# Tuning a minibinder against an actinomycete kinase

The target is a kinase from Actinomycetes, possibly one domain of it: MTLVVMSGLPGSGKSTVASALARGLGCAVVSVDTVERGLHDAGVDPTQPLGLAAYAVANRVVAVQLALGHSVVADAVNAHPDARRAWLDLAQEHGHEVVVLEVRCSDEALHRGRLESRGHELRVVPWERVQDLRASWTPWPVPTTVIDTTDPLTADEAARIVLAQLTG

The starting binder has 65 residues: METIFERHYRRVSKLLKDVPPKGRARVFDYIWYDGLSTEEAFKKLAENPKHREGIKKALKRLREE

The two are predicted to dock like this:
């Protein structure tokens, strides 16, 4: 049983990879962005820190999946070291394997185009912010697998990559 | 059992007790979505003069921890 943790810059194709992987593994995706959208659209007081709340809620929902012995994909940017630690600690507490996928788009023009075409996001992220995040990006404290979305992956390819990391 | 998220919320909210709720929420977004350190997020909010005095106090509290 595996906790798969997605990580990557906005617009990198992270959620597409997460969906493909979950389909190939037959498991759920728990997305911080989806939780935040739900809190917002339900009318939660806008003076509350919805982003932090979304991470907290997602962490607890993932914990239920792990307690049931289910594999699960946790989908978030995961730029902050404490967010990264929270996922790693959760997997360890439940005795689950963890795989961290760092998703990037190495074609800069494609990356920028994807970011700027996102019309439904709760948060508008300008390209300059993505560049700042890239420049300040720190390594995960565990080994990661890099997925480059310049060439899209099928669900079967995504699942095979993760399974290969678990089995060696 | 207090998660990392709940501990962070409580600690940072205490530092920001002189900042209005809307400003506090923005600091948390700078930290969790933009990846800024607590100090960087405080300084970024202080670019708005409305928050300058509240952030001055928050920075003092942060340095006294």
């Amino acid at each position: 049983m595996t906790l798969v943790v997605m990580s990557g810059l906005p617009g990198s194709g992270k959620s597409t990879v997460a969906s493909a992987l979950a389909r190939g593994l037959g498991c759920a995706v728990v997305s911080v962005d989806t939780v935040e959208r739900g809190l917002h659209d339900a009318g939660v007081d806008p003076t509350q820190p919805l982003g932090l709340a979304a991470y907290a809620v997602a962490n607890r929902v993932v914990a239920v999946q792990l307690a049931l012995g289910h594999s699960v994909v946790a989908d978030a940017v995961n730029a902050h070291p404490d967010a990264r630690r929270a996922w790693l600690d959760l997997a360890q507490e439940h005795g689950h394997e963890v795989v961290v996928l760092e998703v990037r788009c190495s074609d800069e023009a494609l990356h920028r185009g994807r970011l700027e075409s996102r019309g439904h996001e709760l948060r508008v992220v300008p390209w300059e912010r993505v560049q700042d995040l890239r420049a300040s990006w720190t390594p995960w404290p565990v080994p990661t697998t890099v997925i480059d979305t310049t060439d899209p992956l099928t669900a079967d390819e995504a699942a095979r990559i993760v399974l290969a990391q678990l089995t060696g | 059992m207090e998660t990392i998220f709940e501990r962070h919320y409580r600690r940072v909210s205490k530092l920001l007790k002189d900042v209005p709720p809307k400003g506090r929420a923005r600091v948390f977004d700078y930290i969790w979505y933009d990846g800024l350190s607590t100090e960087e997020a405080f300084k970024k909010l202080a670019e708005n003069p409305k928050h300058r005095e509240g952030i001055k106090k928050a920075l003092k509290r942060l340095r006294e921890e």

The site combines a largely nonpolar patch (Pro49, Leu52, Tyr55, Ala56, Ala83, Ala86) with charged residues such as Glu36, Asp82, Arg123 and Arg129. The binder meets it with helices 1 and 2. All structures and binding effects here are computed predictions, not measurements. Each round alters the incumbent, the best design so far, and only changes bringing a predicted gain are kept.

Round 1. What does I4K+Y9Q+D29Y+W32V do? Binder Ile4 rests on target Asp82, Arg85 and Ala86, binder Tyr9 and Trp32 share target Leu52, and binder Asp29 pairs with target Arg123. Result: a large predicted loss, with no reliable binding pose. Stripping aromatic surface may contribute, but no change can be singled out.

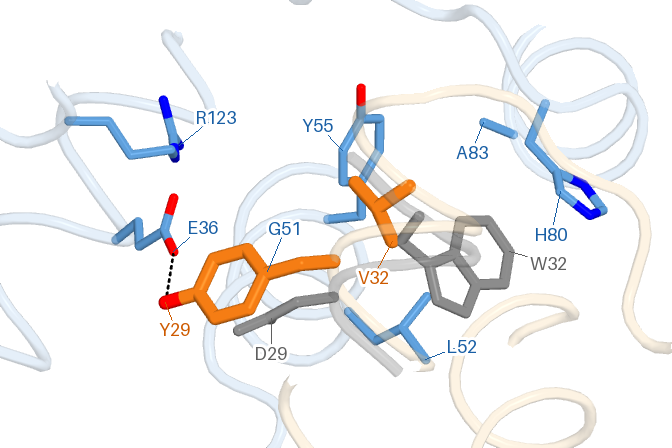
W32V and D29Y near target Leu52, His80 and Arg123, with old side chains gray, new ones orange and target residues blue. The close-ups each come from a single predicted structure, whose polar contacts are dashed; only those that persist from model to model count as bonds in the text.

Round 2. How does F5Y+K22G+D34K+L36Q fare? The binder's Phe5 sits on the nonpolar patch, its Lys22 meets target Thr47, its Asp34 pairs with target Arg129, and its Leu36 grazes that arginine. Result: the predicted loss is large, and the binder cannot be placed with confidence. Lysine facing arginine and a hydroxyl on the patch are both suspects.

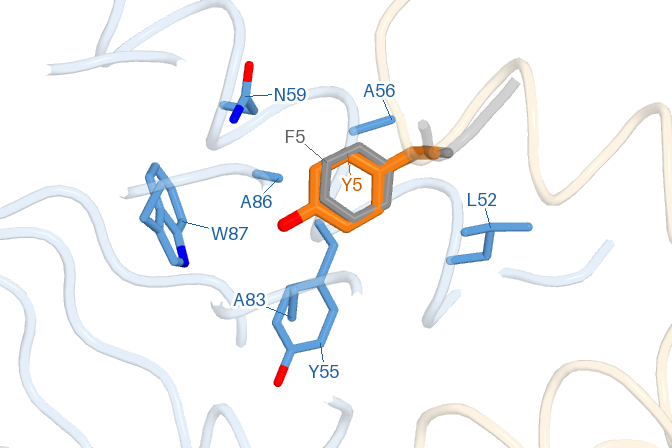
F5Y among target Leu52, Tyr55, Ala56 and Ala86.

Round 3. What follows from Y9T, where the helix 1 tyrosine lies against target Pro49 and Leu52? Result: a predicted loss. Threonine only brushes Leu52, and binder Ala25 leaves target Thr47. The short side chain probably cannot span the gap the ring fills.

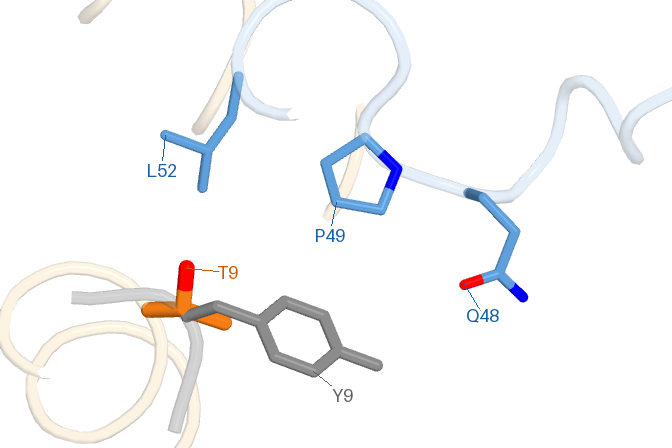
Y9T beside target Pro49 and Leu52.

Round 4. What about T3Q+F5L+E6W+A25Y? Besides Phe5 on the patch, this replaces binder Thr3 and Glu6, which respectively graze and pair with target Arg60, and binder Ala25 against target Thr47. Result: a large predicted loss, leaving no dependable pose. Losing the ring at position 5 or crowding position 25 could be responsible.

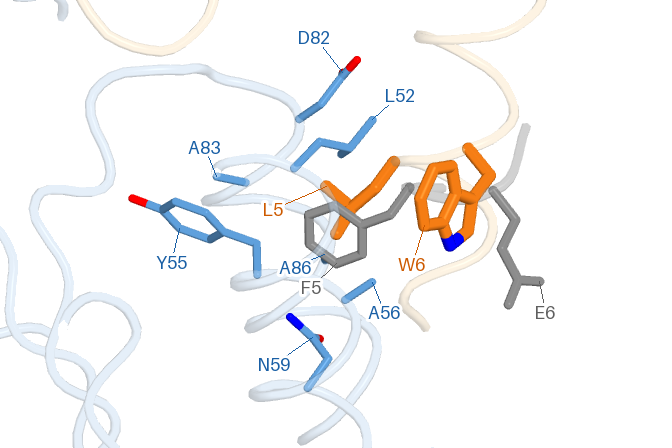
F5L and E6W near target Tyr55, Ala56 and Asn59.

Round 5. How does D29L play out, given this helix 2 aspartate's salt bridge to target Arg123? Result: a loss is predicted. Leucine still leans on the arginine, but nonpolar contact apparently does not make up for the charge pair.

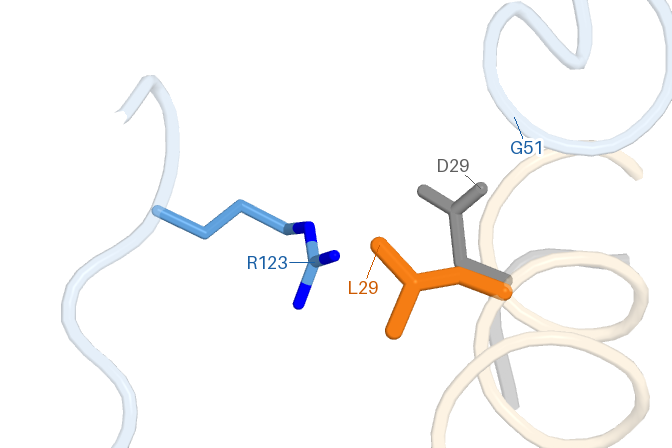
D29L beside target Gly51 and Arg123.

Round 6. What comes of P21D+F28R+I31T+D34M in helix 2? Binder Pro21 and Ile31 skim target Thr47 and His80 respectively, binder Phe28 covers target Pro49 and Leu52, and binder Asp34 pairs with target Arg129. Result: a predicted loss. The new Arg28 keeps Pro49 but not Leu52, and Met34 makes only glancing contacts, with no salt bridge. Either could explain the decline.

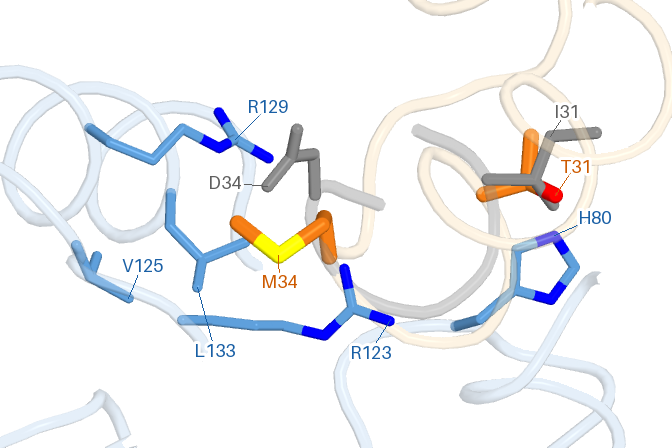
D34M and I31T near target His80, Arg129 and Leu133.

Round 7. What does Y33K do, where the helix 2 tyrosine hydrogen-bonds to target Glu36 and rests on target Gly51 and Arg123? Result: a predicted gain, making this the incumbent. Binder Lys33 forms salt bridges with target Asp33 and Glu36 while staying against Gly51. A positive charge likely suits this acidic spot, even though binder Asp29 now lies near the like-charged Glu36.

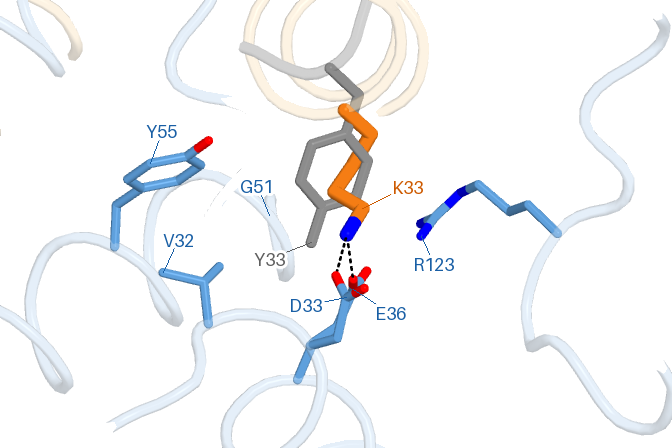
Y33K beside target Asp33, Glu36 and Gly51.

Round 8. How does A25N fare, enlarging a helix 2 alanine that sits against target Thr47? Result: it brings a predicted loss. The asparagine hydrogen-bonds to Thr47's backbone and reaches target Gln48 and Pro49, but binder Asp34 switches its salt bridge from target Arg129 to Arg123. That rearrangement may cost more than the added contacts return.

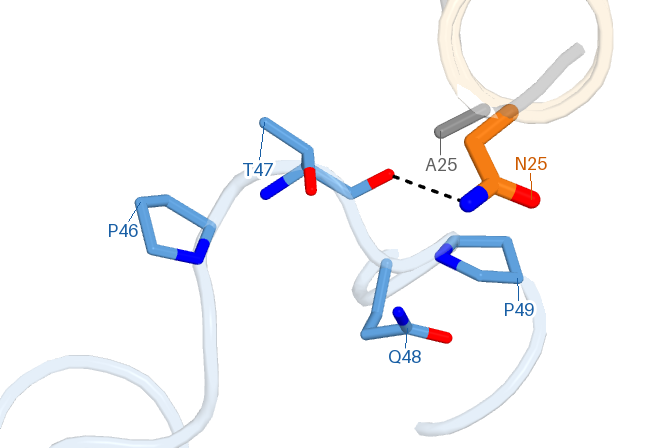
A25N beside target Thr47, Gln48 and Pro49.

Round 9. What happens with F5Y+Y9M+F28Q+W32H, which alters the binder's aromatic residues gathered around target Leu52? Result: a large predicted loss, and no trustworthy pose emerges. These rings probably form the hydrophobic core of the interface, though their individual shares remain unresolved.

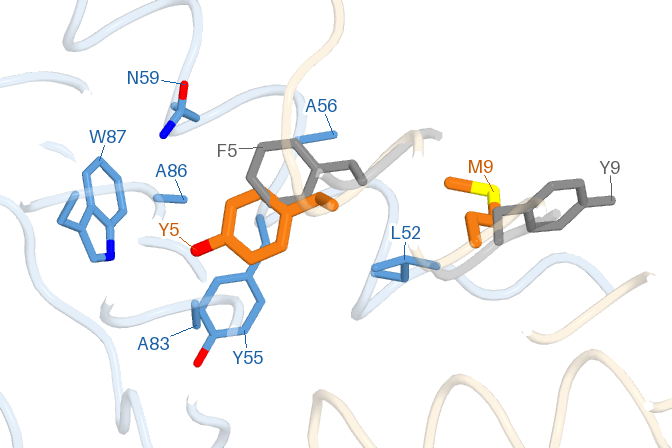
F5Y and Y9M near target Leu52, Tyr55 and Ala86.

Round 10. What about I4E+K14E+K33S+D34E? Binder Ile4 lies on the target helix bearing Ala86, binder Lys14 has no lasting contact, and binder Lys33 and Asp34 hold salt bridges. Result: the predicted loss is large. The new Glu4 approaches target Asp89, a like charge. Binder Ser33 hydrogen-bonds to target Glu36 and Arg123, and binder Glu34 merely grazes target Arg129 and Leu133. Poorer charge matching is a plausible cause.

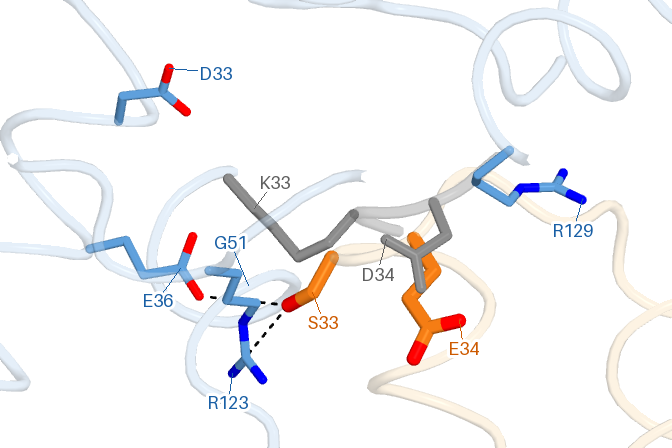
K33S and D34E near target Glu36, Arg123 and Arg129.

Round 11. What does G35E do to a loop glycine that just reaches target Ala79 and Leu133? Result: a predicted loss. Glutamate settles against both, but binder Ile31 and Trp32 lose their packing on target His80 and Asp82 respectively. Glycine's backbone freedom may help seat the end of helix 2.

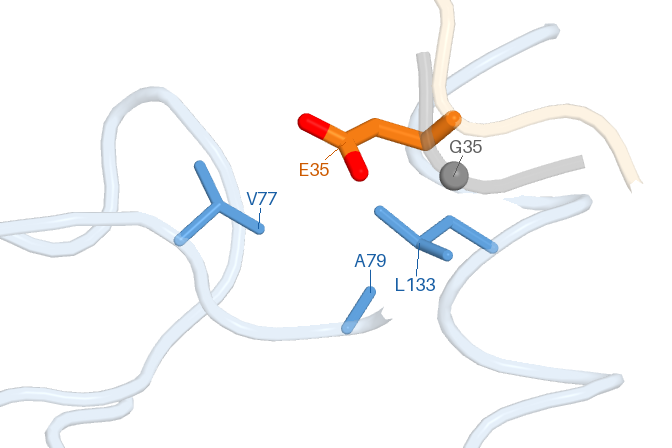
G35E beside target Ala79 and Leu133.

Round 12. How does H8Q fare, where the helix 1 histidine lightly touches target Leu52, His80 and Asp82? Result: a loss is predicted. Glutamine hydrogen-bonds to Asp82, and binder Glu6 pairs with target Arg60, so the contacts do not explain the outcome.

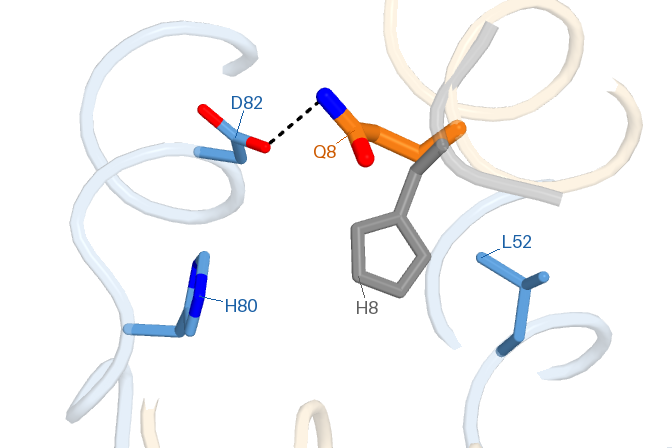
H8Q near target Leu52, His80 and Asp82.

Round 13. What follows from L16K, at a helix 1 leucine with no persistent target contact? Result: a large predicted loss. Lysine also stays clear of the target, yet binder Ile31 leaves target His80 and binder Lys33 leaves target Gly51, while helix 1 adds contacts with target Asp82. The leucine may support the binder's own fold.

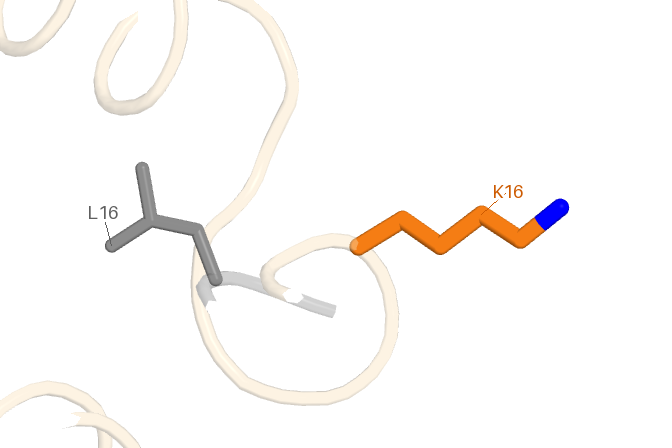
L16K, with the old binder laid onto the new pose and no target residue close enough to draw.

Round 14. What does H8N do, replacing the same histidine beside target Leu52, His80 and Asp82? Result: a predicted gain, and H8N joins Y33K in the incumbent. Asparagine only brushes Leu52 and Asp82, so the contacts offer no clear explanation. It may simply fit better than the larger histidine or glutamine.

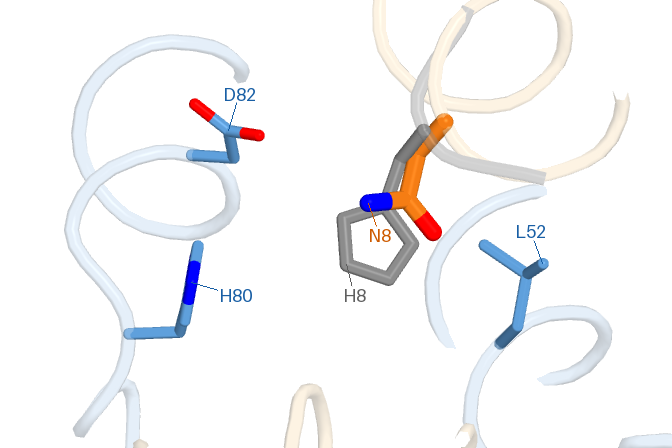
H8N near target Leu52, His80 and Asp82.

Round 15. What comes of D29E+K33R+D34H+L36G? The binder's Asp29 lies near target Glu36, its Lys33 and Asp34 hold their salt bridges, and its Leu36 skims target His80. Result: a large loss is predicted. Binder Glu29 pairs with target Arg123, but binder Arg33 bridges to target Glu36 without target Asp33, and binder His34 touches target Arg129 without a salt bridge. The lost pairs may outweigh the new contacts.

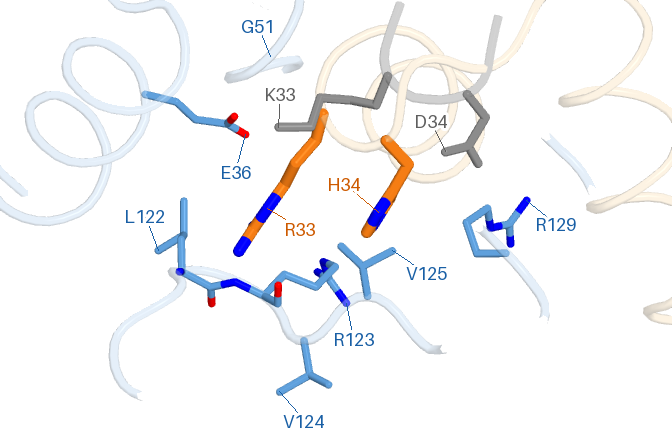
K33R and D34H near target Glu36, Arg123 and Arg129.

Round 16. How does P21S+K22N+K33S+L36T fare? Binder Pro21 and Lys22 border target Thr47, binder Lys33 occupies the acidic spot, and binder Leu36 grazes target His80. Result: a large predicted loss. The new Ser33 forms no salt bridge and Ser21 hardly meets Thr47, although binder Asp29 regains target Arg123. Losing the charge at position 33 is a likely contributor, but is not tested alone.

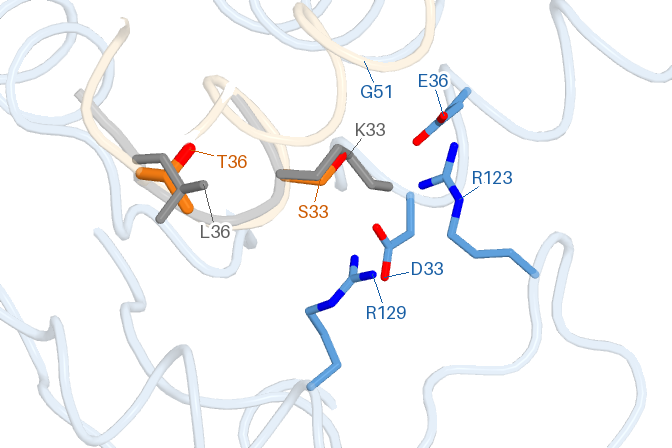
K33S and L36T near target Asp33, Glu36 and Arg129.

Round 17. What about E6Q+K22L+I31M+E47K? Binder Glu6 and Glu47 have no steady target partner, binder Lys22 brushes target Thr47, and binder Ile31 rests on target His80. Result: a predicted gain, and all four changes are kept. The new Leu22 packs against Thr47 and Met31 retains His80. Binder Asn8 now hydrogen-bonds to target Asp82, while binder Phe5 and Tyr9 release target Leu52. Closer packing at Thr47 may help, but the credit belongs to the set.

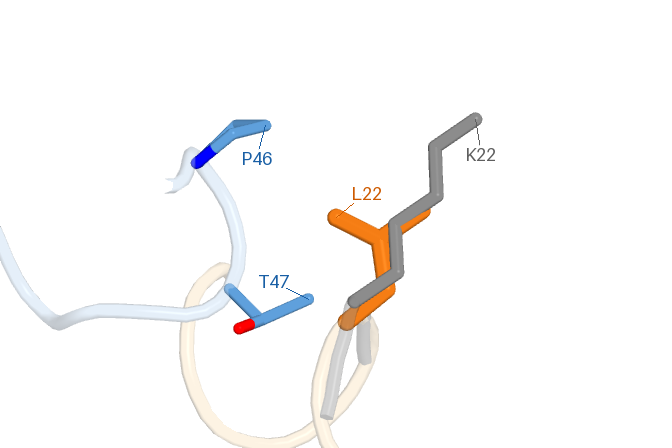
K22L beside target Pro46 and Thr47.

The best design carries E6Q+H8N+K22L+I31M+Y33K+E47K, with a large predicted gain over the start and a confidently modelled interface: METIFQRNYRRVSKLLKDVPPLGRARVFDYMWKDGLSTEEAFKKLAKNPKHREGIKKALKRLREE

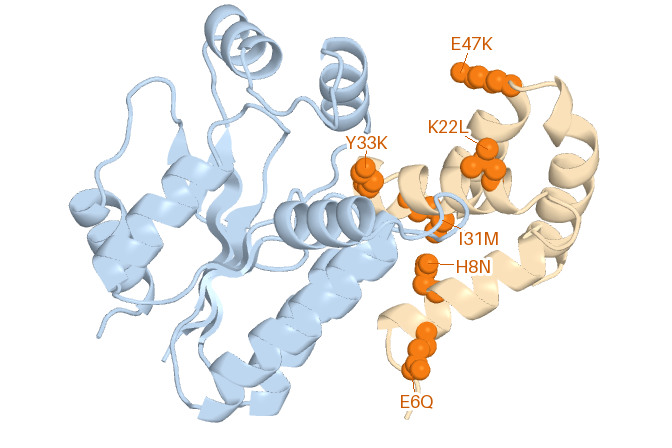
The final complex, with the target pale blue, the binder pale orange and side chains that differ from the start as orange spheres.

What does this target want from a binder? The predictions favor a hydrophobic face made of binder Ile4, Phe5, Tyr9, Phe28 and Trp32, covering the target from Pro49 and Leu52 across to Ala86. Beside it, they favor lysine at binder position 33 facing target Glu36, and keeping aspartate at 29 and at 34, the latter against target Arg129. Asparagine is preferred at binder position 8, by target Asp82. Binder Leu22 and Met31 fit against target Thr47 and His80, though they are supported only as part of a set.

The predictions argue against stripping the aromatic rings, enlarging binder Ala25 or Gly35, or putting a charge in place of binder Leu16. An extra hydrogen bond is not enough on its own: A25N and H8Q each add one, and each brings a predicted loss.